User: A tryptophan in a loop stands out at this site on the tail terminator from Caudoviricetes. How does a 66-residue minibinder meet the surface around it?

Target: MSRAALFNALIADATLNGYGINSNTVFHNWSKEERPTNGTAFAILRWEDEAKPLWGSEPERGPRNLTAWVHYPIELSNDFNKVTRVLDRMDDVLRGLRDVAGNDGYKLSFVQLGGRSPDLVDDGFNTITRHASYQIYSVPSI

Starting binder: DLERLFSRYVYLAARNRLSDGEFDEFKRIAEEFVRRGESSKDPIARANGRNLADYYDYLRERRARQ

The predicted pose of the binder on its target:
């Protein structure tokens, strides 16, 4: 599965970097690193359990589900448009990916968009937040 | 049904080589997803259908270069 290809695409995007989303502010859900809850926007990638393979598909080609959370410290802004613009750009970056190689023996073939949560407040992080779902399709590399 | 059609799309998209007949089938499936997305009131369904057609176009162009 091509988690690296997706992660690298997000941290490399100049527009997302301008919003504060970069290699220091994108985290996997299992990461023990402290989130920058008082300094900048940040994103948390939650990789869900592998979805059941589609009928007629090889198992490794079934989708992996990703839930991406975008957080914005309330002390910086309570304007949810700042969260939504990050998610809008993430949609564009991810759905534009075509056969992107990962460093894990797989390449990311394409991404399908899922839905988005409502506007939320995270009391634990003291952030405004919203999450988006994606289905990530990948194949073995050559 | 739609789930079975999508499974066929994914299977064909993942193959390294397709016969001309298989590639024609793949094209027809992509066009069907565009038609279904265009008739949907759900903007996600429309975007996803367009994306399946765009990925088909990418694979068609890649195949032609090889």
């Amino acid at each position: 599965m091509s988690r690296a290809a997706l992660f690298n695409a997000l941290i490399a995007d100049a527009t997302l970097n301008g919003y504060g989303i970069n290699s220091n502010t994108v985290f996997h859900n299992w990461s023990k690193e402290e989130r920058p809850t008082n300094g900048t926007a940040f994103a948390i990638l939650r990789w869900e359990d592998e979805a059941k393979p589609l009928w007629g598909s090889e198992p490794e080609r079934g989708p992996r589900n990703l839930t991406a959370w975008v957080h914005y410290p309330i002390e910086l802004s309570n304007d949810f448009n700042k969260v939504t613009r990050v998610l809008d750009r993430m949609d564009d970056v991810l759905r534009g990916l075509r056969d992107v190689a990962g460093n894990d023996g797989y390449k990311l073939s394409f991404v399908q968009l899922g839905g988005r949560s409502p506007d939320l407040v995270d009391d634990g992080f003291n952030t405004i937040t919203r999450h988006a779902s994606y289905q990530i399709y990948s194949v073995p590399s050559i | 049904d739609l789930e079975r059609l999508f499974s066929r799309y994914v299977y064909l998209a993942a193959r390294n080589r397709l016969s001309d007949g298989e590639f024609d089938e793949f094209k027809r499936i992509a066009e069907e997803f565009v038609r279904r997305g265009e008739s949907s009131k759900d903007p996600i369904a429309r975007a996803n259908g367009r994306n399946l057609a765009d990925y088909y176009d990418y694979l068609r162009e890649r195949r032609a270069r090889q």

Advisor: Every structure and outcome here is computed, and none is measured in an experiment. The binder's first helix lies against target L54, W55, F110 and Y137. Its third helix follows the target strand from S109 to L113 and reaches the target's charged R95, R98 and D99. This design is the first running best.

User: What does L52→Y do in the binder's third helix?

Advisor: It comes out far behind in the prediction. The leucine rests against target F110 and Q112, and with tyrosine the binder has no reliable placement. The larger ring may not fit against that strand.

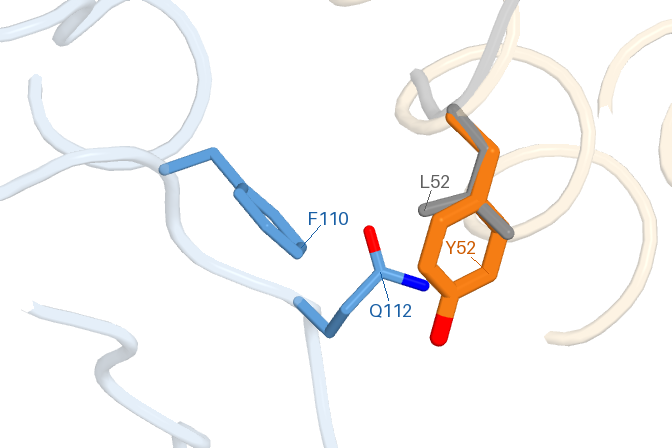
L52→Y is overlaid on the earlier pose, with the old side chain gray, the new one orange, and target F110 and Q112 blue. Only one of the repeated predictions is pictured each time, with dashes for its possible hydrogen bonds; only those that persist from model to model count as bonds in the text.

User: What about V10→Q/Y11→T/Y58→E?

Advisor: The modelled interaction gets much weaker. Beforehand, binder V10 touches target Y137, binder Y11 has no lasting contact, and binder Y58 lies against target R98 and D99, hydrogen-bonding to the latter. The variant's position is uncertain. Lost nonpolar contact or an acid near D99 could matter, but this step cannot separate them.

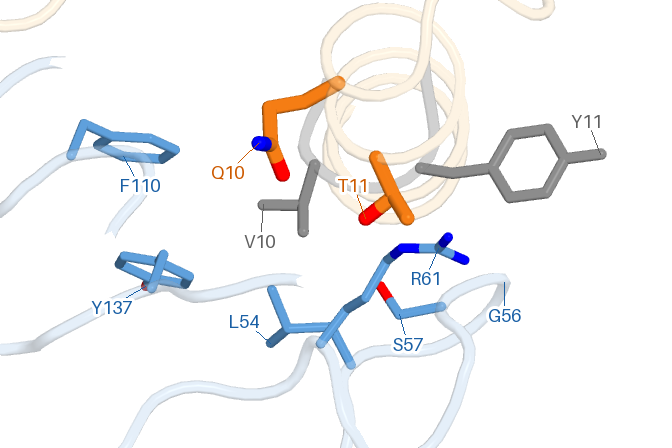
V10→Q and Y11→T are overlaid on the earlier pose near target L54, F110 and Y137.

User: And F6→K/F33→M/D54→E, one edit in each helix?

Advisor: That variant is far less likely to bind, by the model, and has no dependable pose. Originally, binder F6 nestles against target L54 and Y137, binder D54 grazes target R98, and binder F33 has no steady partner. Placing a charge on a nonpolar patch is a plausible cause, though the lysine is not tested alone.

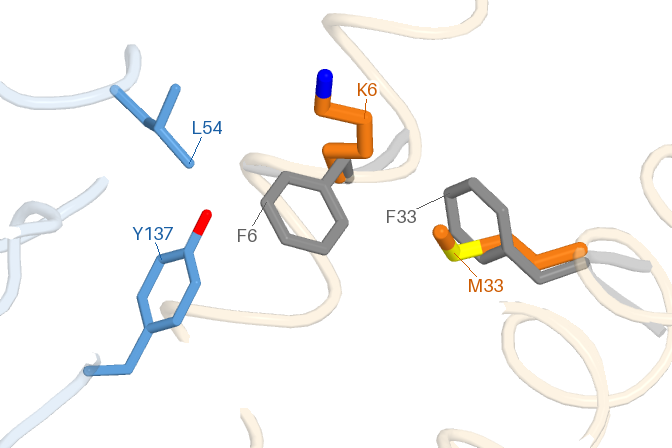
F6→K and F33→M are overlaid on the earlier pose with target L54 and Y137.

User: How does L52→I fare?

Advisor: It is predicted to be strongly deleterious. The leucine's fit against target F110 and Q112 gives way to an uncertain arrangement. Isoleucine is equally large but branches nearer the backbone, so together with the tyrosine result, this suggests that leucine's particular shape matters.

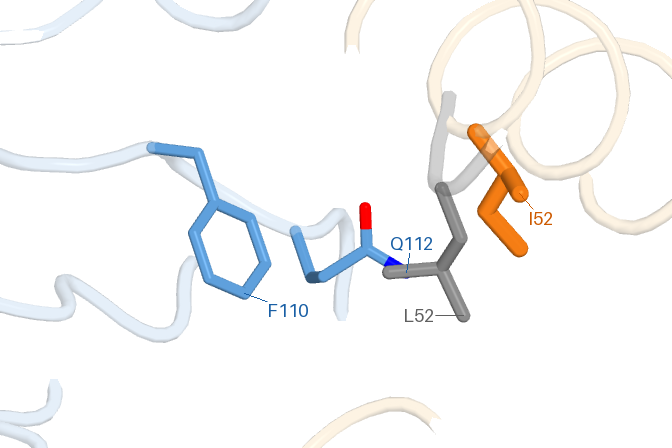
L52→I is shown beside target F110 and Q112.

User: What happens with Y58→M, further along that helix?

Advisor: The prediction puts it far behind the running best. Tyrosine offers a flat face to target R98 and a hydrogen bond to target D99. Methionine has neither ring nor hydroxyl, which may be why the model cannot settle on a complex.

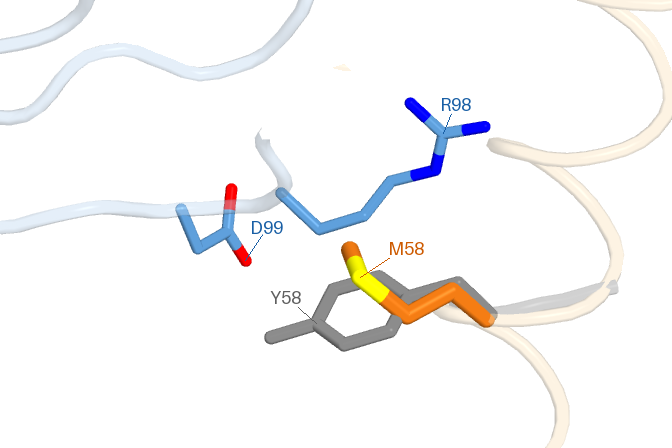
Y58→M is overlaid on the earlier pose beside target R98 and D99.

User: What comes of R4→L/V10→Y/N48→H?

Advisor: Modelled binding becomes much weaker. In the running best, binder R4 only brushes target W55, binder V10 meets target Y137, and binder N48 sits against target Q112 and L113, hydrogen-bonding to the L113 backbone. No trustworthy pose remains. Either new ring might crowd the interface, and histidine might miss that backbone bond.

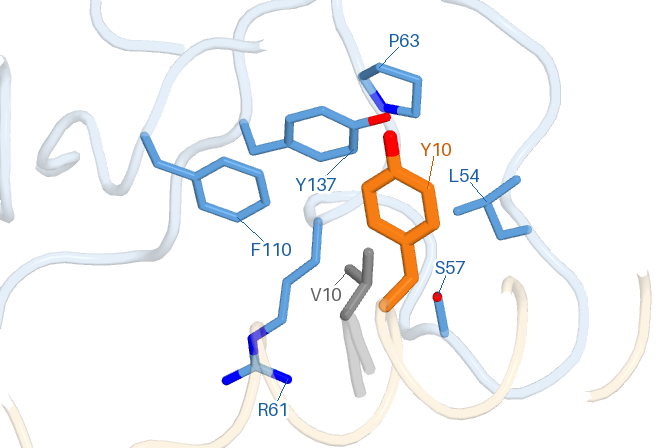
V10→Y is overlaid on the earlier pose near target L54, R61 and Y137.

User: How about Y55→E in the third helix?

Advisor: By the model, it is much less likely to bind. Binder Y55 spans target R98, S109 and F110 and hydrogen-bonds to target D99, whereas the variant cannot be placed with confidence. Glutamate probably covers too little surface and may repel D99.

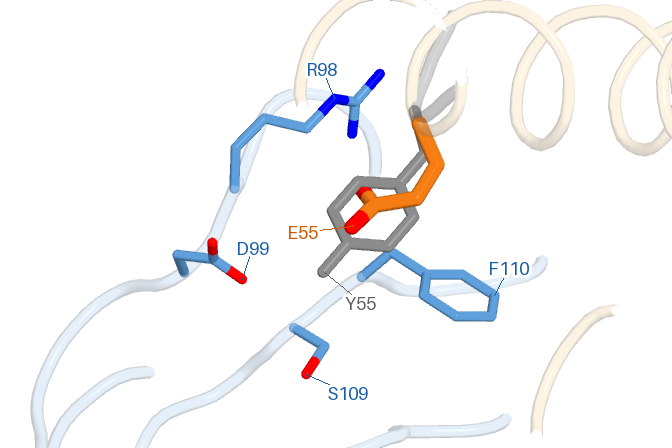
Y55→E is overlaid on the earlier pose among target R98, D99, S109 and F110.

User: And S7→A/D54→Y/Y55→L?

Advisor: This step falls far behind in the prediction, with no clear docking position. Alanine lacks the hydroxyl of binder S7, which hydrogen-bonds to the backbone of target W55. Tyrosine replaces an acid that skims target R98, and leucine cannot repeat the bond from binder Y55 to target D99. Any of these could contribute.

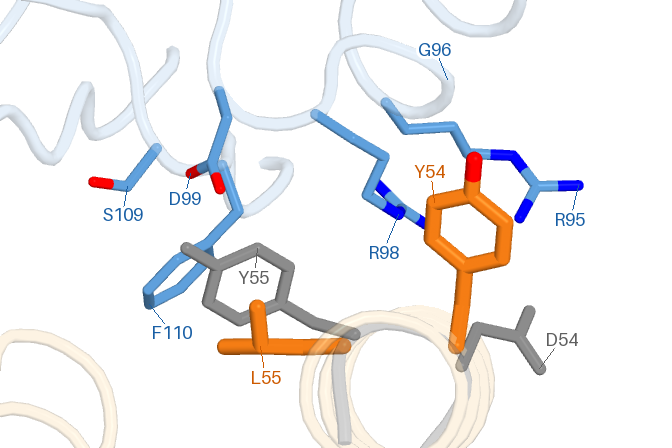
Y55→L and D54→Y are overlaid on the earlier pose near target R95, R98, D99 and F110.

User: What does V10→D do in the first helix?

Advisor: The predicted effect is severely deleterious. Valine makes nonpolar contact with target Y137, while the aspartate variant has no convincing pose. Burying a charge is costly, and a preference for a small nonpolar residue would also fit the steps containing glutamine and tyrosine here.

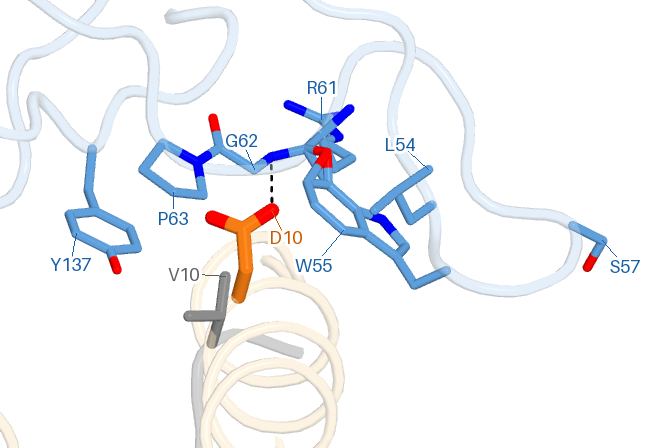
V10→D is shown with target L54, W55, R61 and Y137.

User: What about R62→G, near the end of the third helix?

Advisor: The modelled interaction gets far weaker. Binder R62 forms a salt bridge with target D99, although it also sits near the positive target K107. With glycine, the binder's placement is in doubt. Losing the bridge could explain this, as could glycine's tendency to loosen a helix.

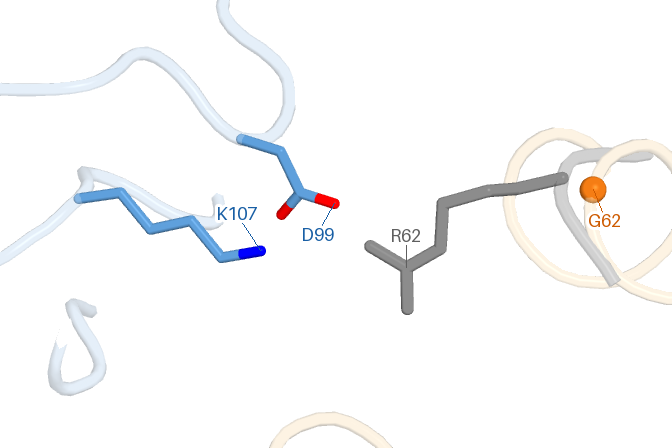
R62→G is overlaid on the earlier pose beside target D99 and K107.

User: What does A47→E do earlier in that helix?

Advisor: It comes out ahead in the prediction and becomes the running best. Alanine hardly reaches target L113, whereas glutamate lies against target L113 and R95 and forms a salt bridge with that arginine. Binder S7 loses its contact and backbone hydrogen bond with target W55, so the new pairing appears to outweigh that loss.

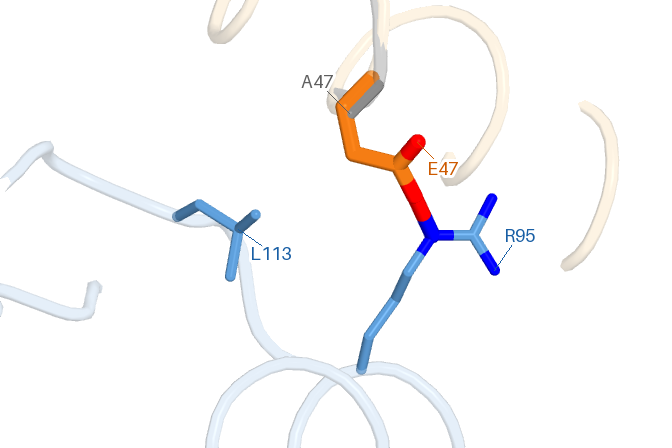
A47→E is shown beside target R95 and L113.

User: How does D54→E/L59→K/R63→K fare, all in the third helix?

Advisor: It is predicted to be beneficial, and all three edits join E47 in the running best. Where binder D54 only grazes target R98, the longer E54 forms salt bridges with target R95 and R98. Binder L59 scarcely meets target D99, but K59 makes a salt bridge with it, despite the nearby target K107. Neither residue at binder position 63 has a lasting contact. Better charge matching is the likely explanation, though no edit is isolated. The earlier setback involving D54→E may therefore reflect its companions.

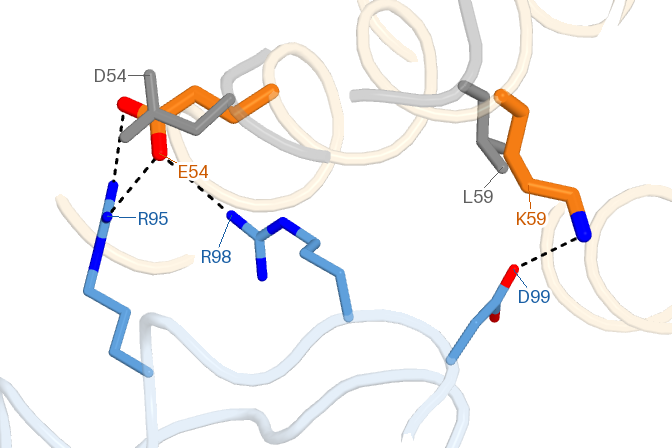
D54→E and L59→K are shown with target R95, R98 and D99.

User: And Y9→L/F26→M/Y58→M?

Advisor: This variant comes out far behind the running best in the prediction. Binder Y9 rests on target F110, while L9 finds no regular partner. Binder M58 keeps the tyrosine's contact with target R98 but not with D99. Position 26, in the binder's second helix, has no steady contact either way. Since Y58→M alone is deleterious in the starting design, it probably contributes here too.

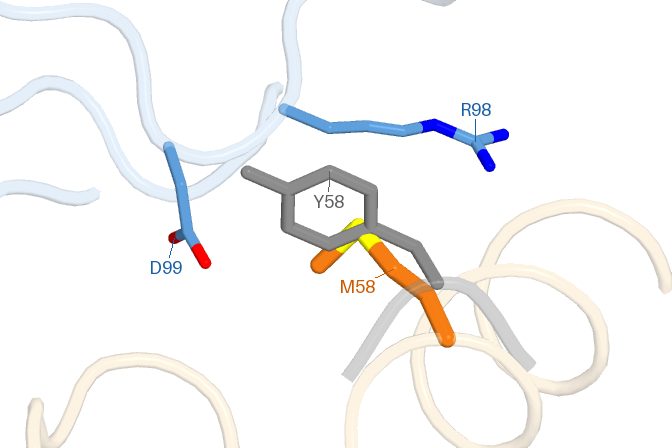
Y58→M is shown beside target R98 and D99.

User: What comes of N16→D/L52→I/Y55→E?

Advisor: The model makes it far less likely to bind, and the pose is different. In a binder loop, N16 just brushes target I142, whereas D16 forms a salt bridge with target R98. Binder position 52 leaves target F110 and Q112 for W55. Binder position 55 trades target R98, D99, S109 and F110 for Q112 and a salt bridge with R95. The new bridges apparently cannot replace the original fit, consistent with the separate results for L52→I and Y55→E.

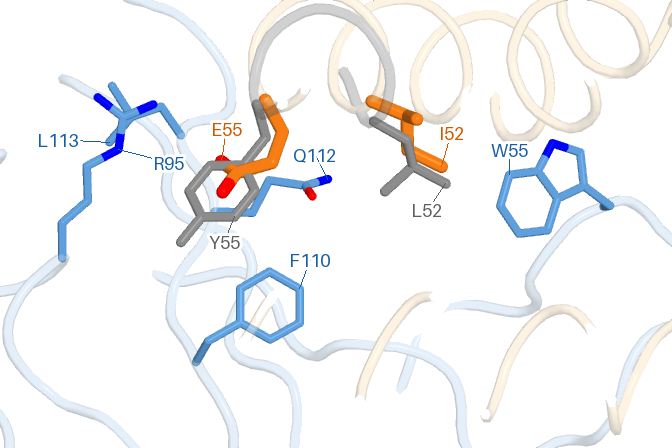
Y55→E and L52→I are shown with the old binder overlaid on the new pose, near target W55, R95, F110 and Q112.

User: What does F33→M do by itself?

Advisor: It is predicted to be neutral, so the running best keeps F33. Neither side chain at this second-helix position makes lasting contact with the target. That points further toward F6→K as the trouble in the earlier step containing both.

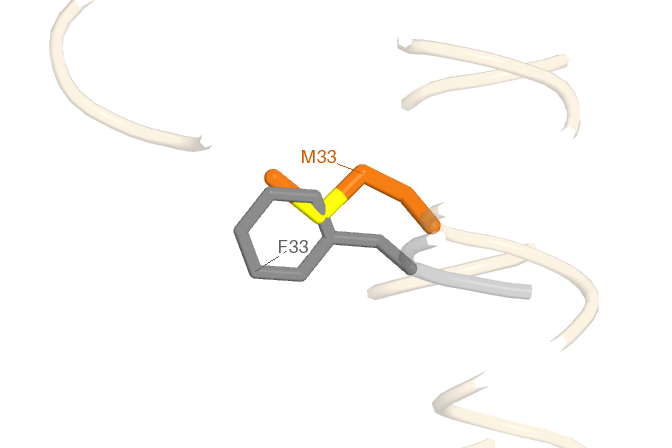
F33→M is shown with no target residue close enough to draw.

User: How about K41→R, in a binder loop?

Advisor: The modelled interaction stays about the same, and the edit is not carried forward. Both residues are positive, and neither engages the target steadily. Elsewhere, binder F6 gains contact with target F110, without evident benefit.

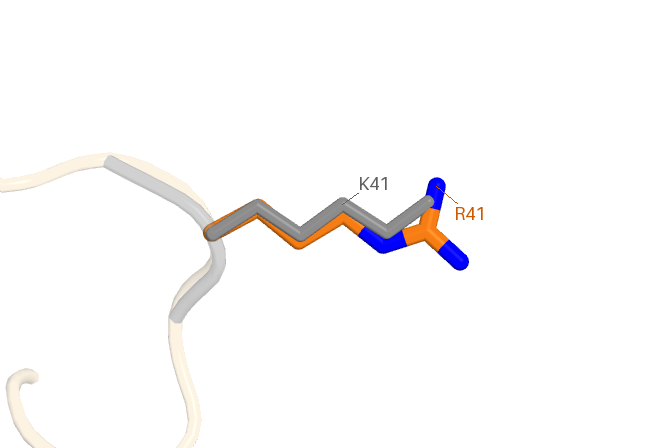
K41→R is shown with no target residue near enough to appear.

User: What happens with E3→Q/Y9→L/F33→M?

Advisor: It is predicted to be strongly deleterious. Binder positions 3 and 33 have no consistent contacts before or after. Binder L9 retains the tyrosine's contact with target F110 and adds Y137, but the pose shifts and binder L52 loses target Q112. With F33→M neutral alone, suspicion falls on Y9→L, whose lost ring may help seat the binder, though E3→Q is not ruled out.

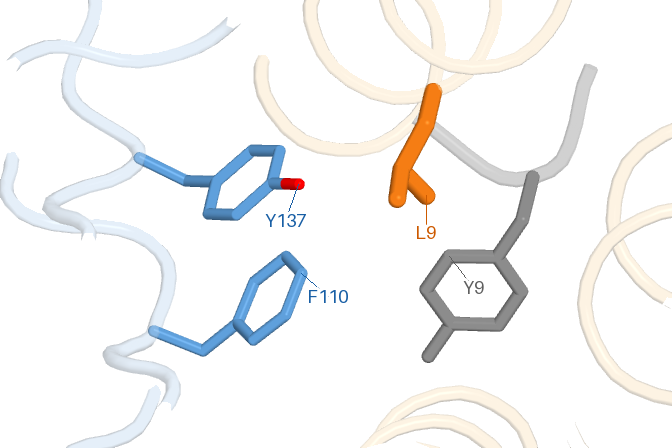
Y9→L is shown beside target F110 and Y137.

User: Which design is best overall, and what does this target want from a binder?

Advisor: The best carries A47→E/D54→E/L59→K/R63→K. It comes out far ahead of the start in the prediction, with a confidently modelled interface.

Final binder: DLERLFSRYVYLAARNRLSDGEFDEFKRIAEEFVRRGESSKDPIARENGRNLAEYYDYKRERKARQ

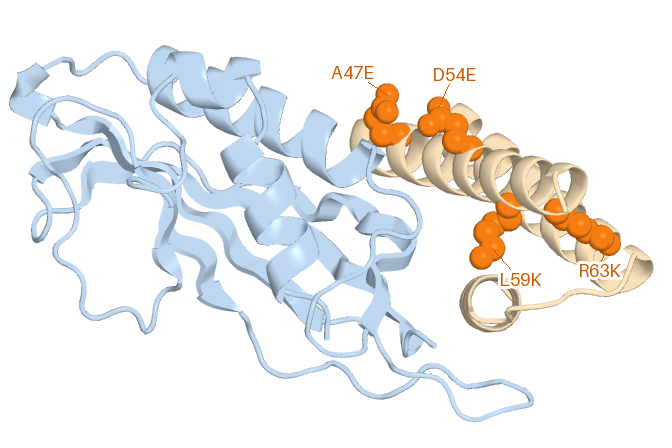
The whole final complex is shown with the target pale blue, the binder pale orange, and side chains that differ from the start as orange spheres.

The predictions favor keeping the binder's nonpolar and aromatic contacts: F6 and the small V10 against target L54 and Y137, Y9 against target F110, and L52 against target F110 and Q112. They also favor tyrosines at binder positions 55 and 58, lying over target R98 and D99. Binder N48 and N51 hydrogen-bond to the target strand's backbone, though neither is tested alone.

Around that core, the predictions favor complementary charges, with glutamates at binder positions 47 and 54 facing the target's R95 and R98 patch and a lysine at 59 facing target D99. They disfavor charge on the nonpolar patch, a larger or differently branched residue at binder position 52, loss of the interface tyrosines, and glycine at 62.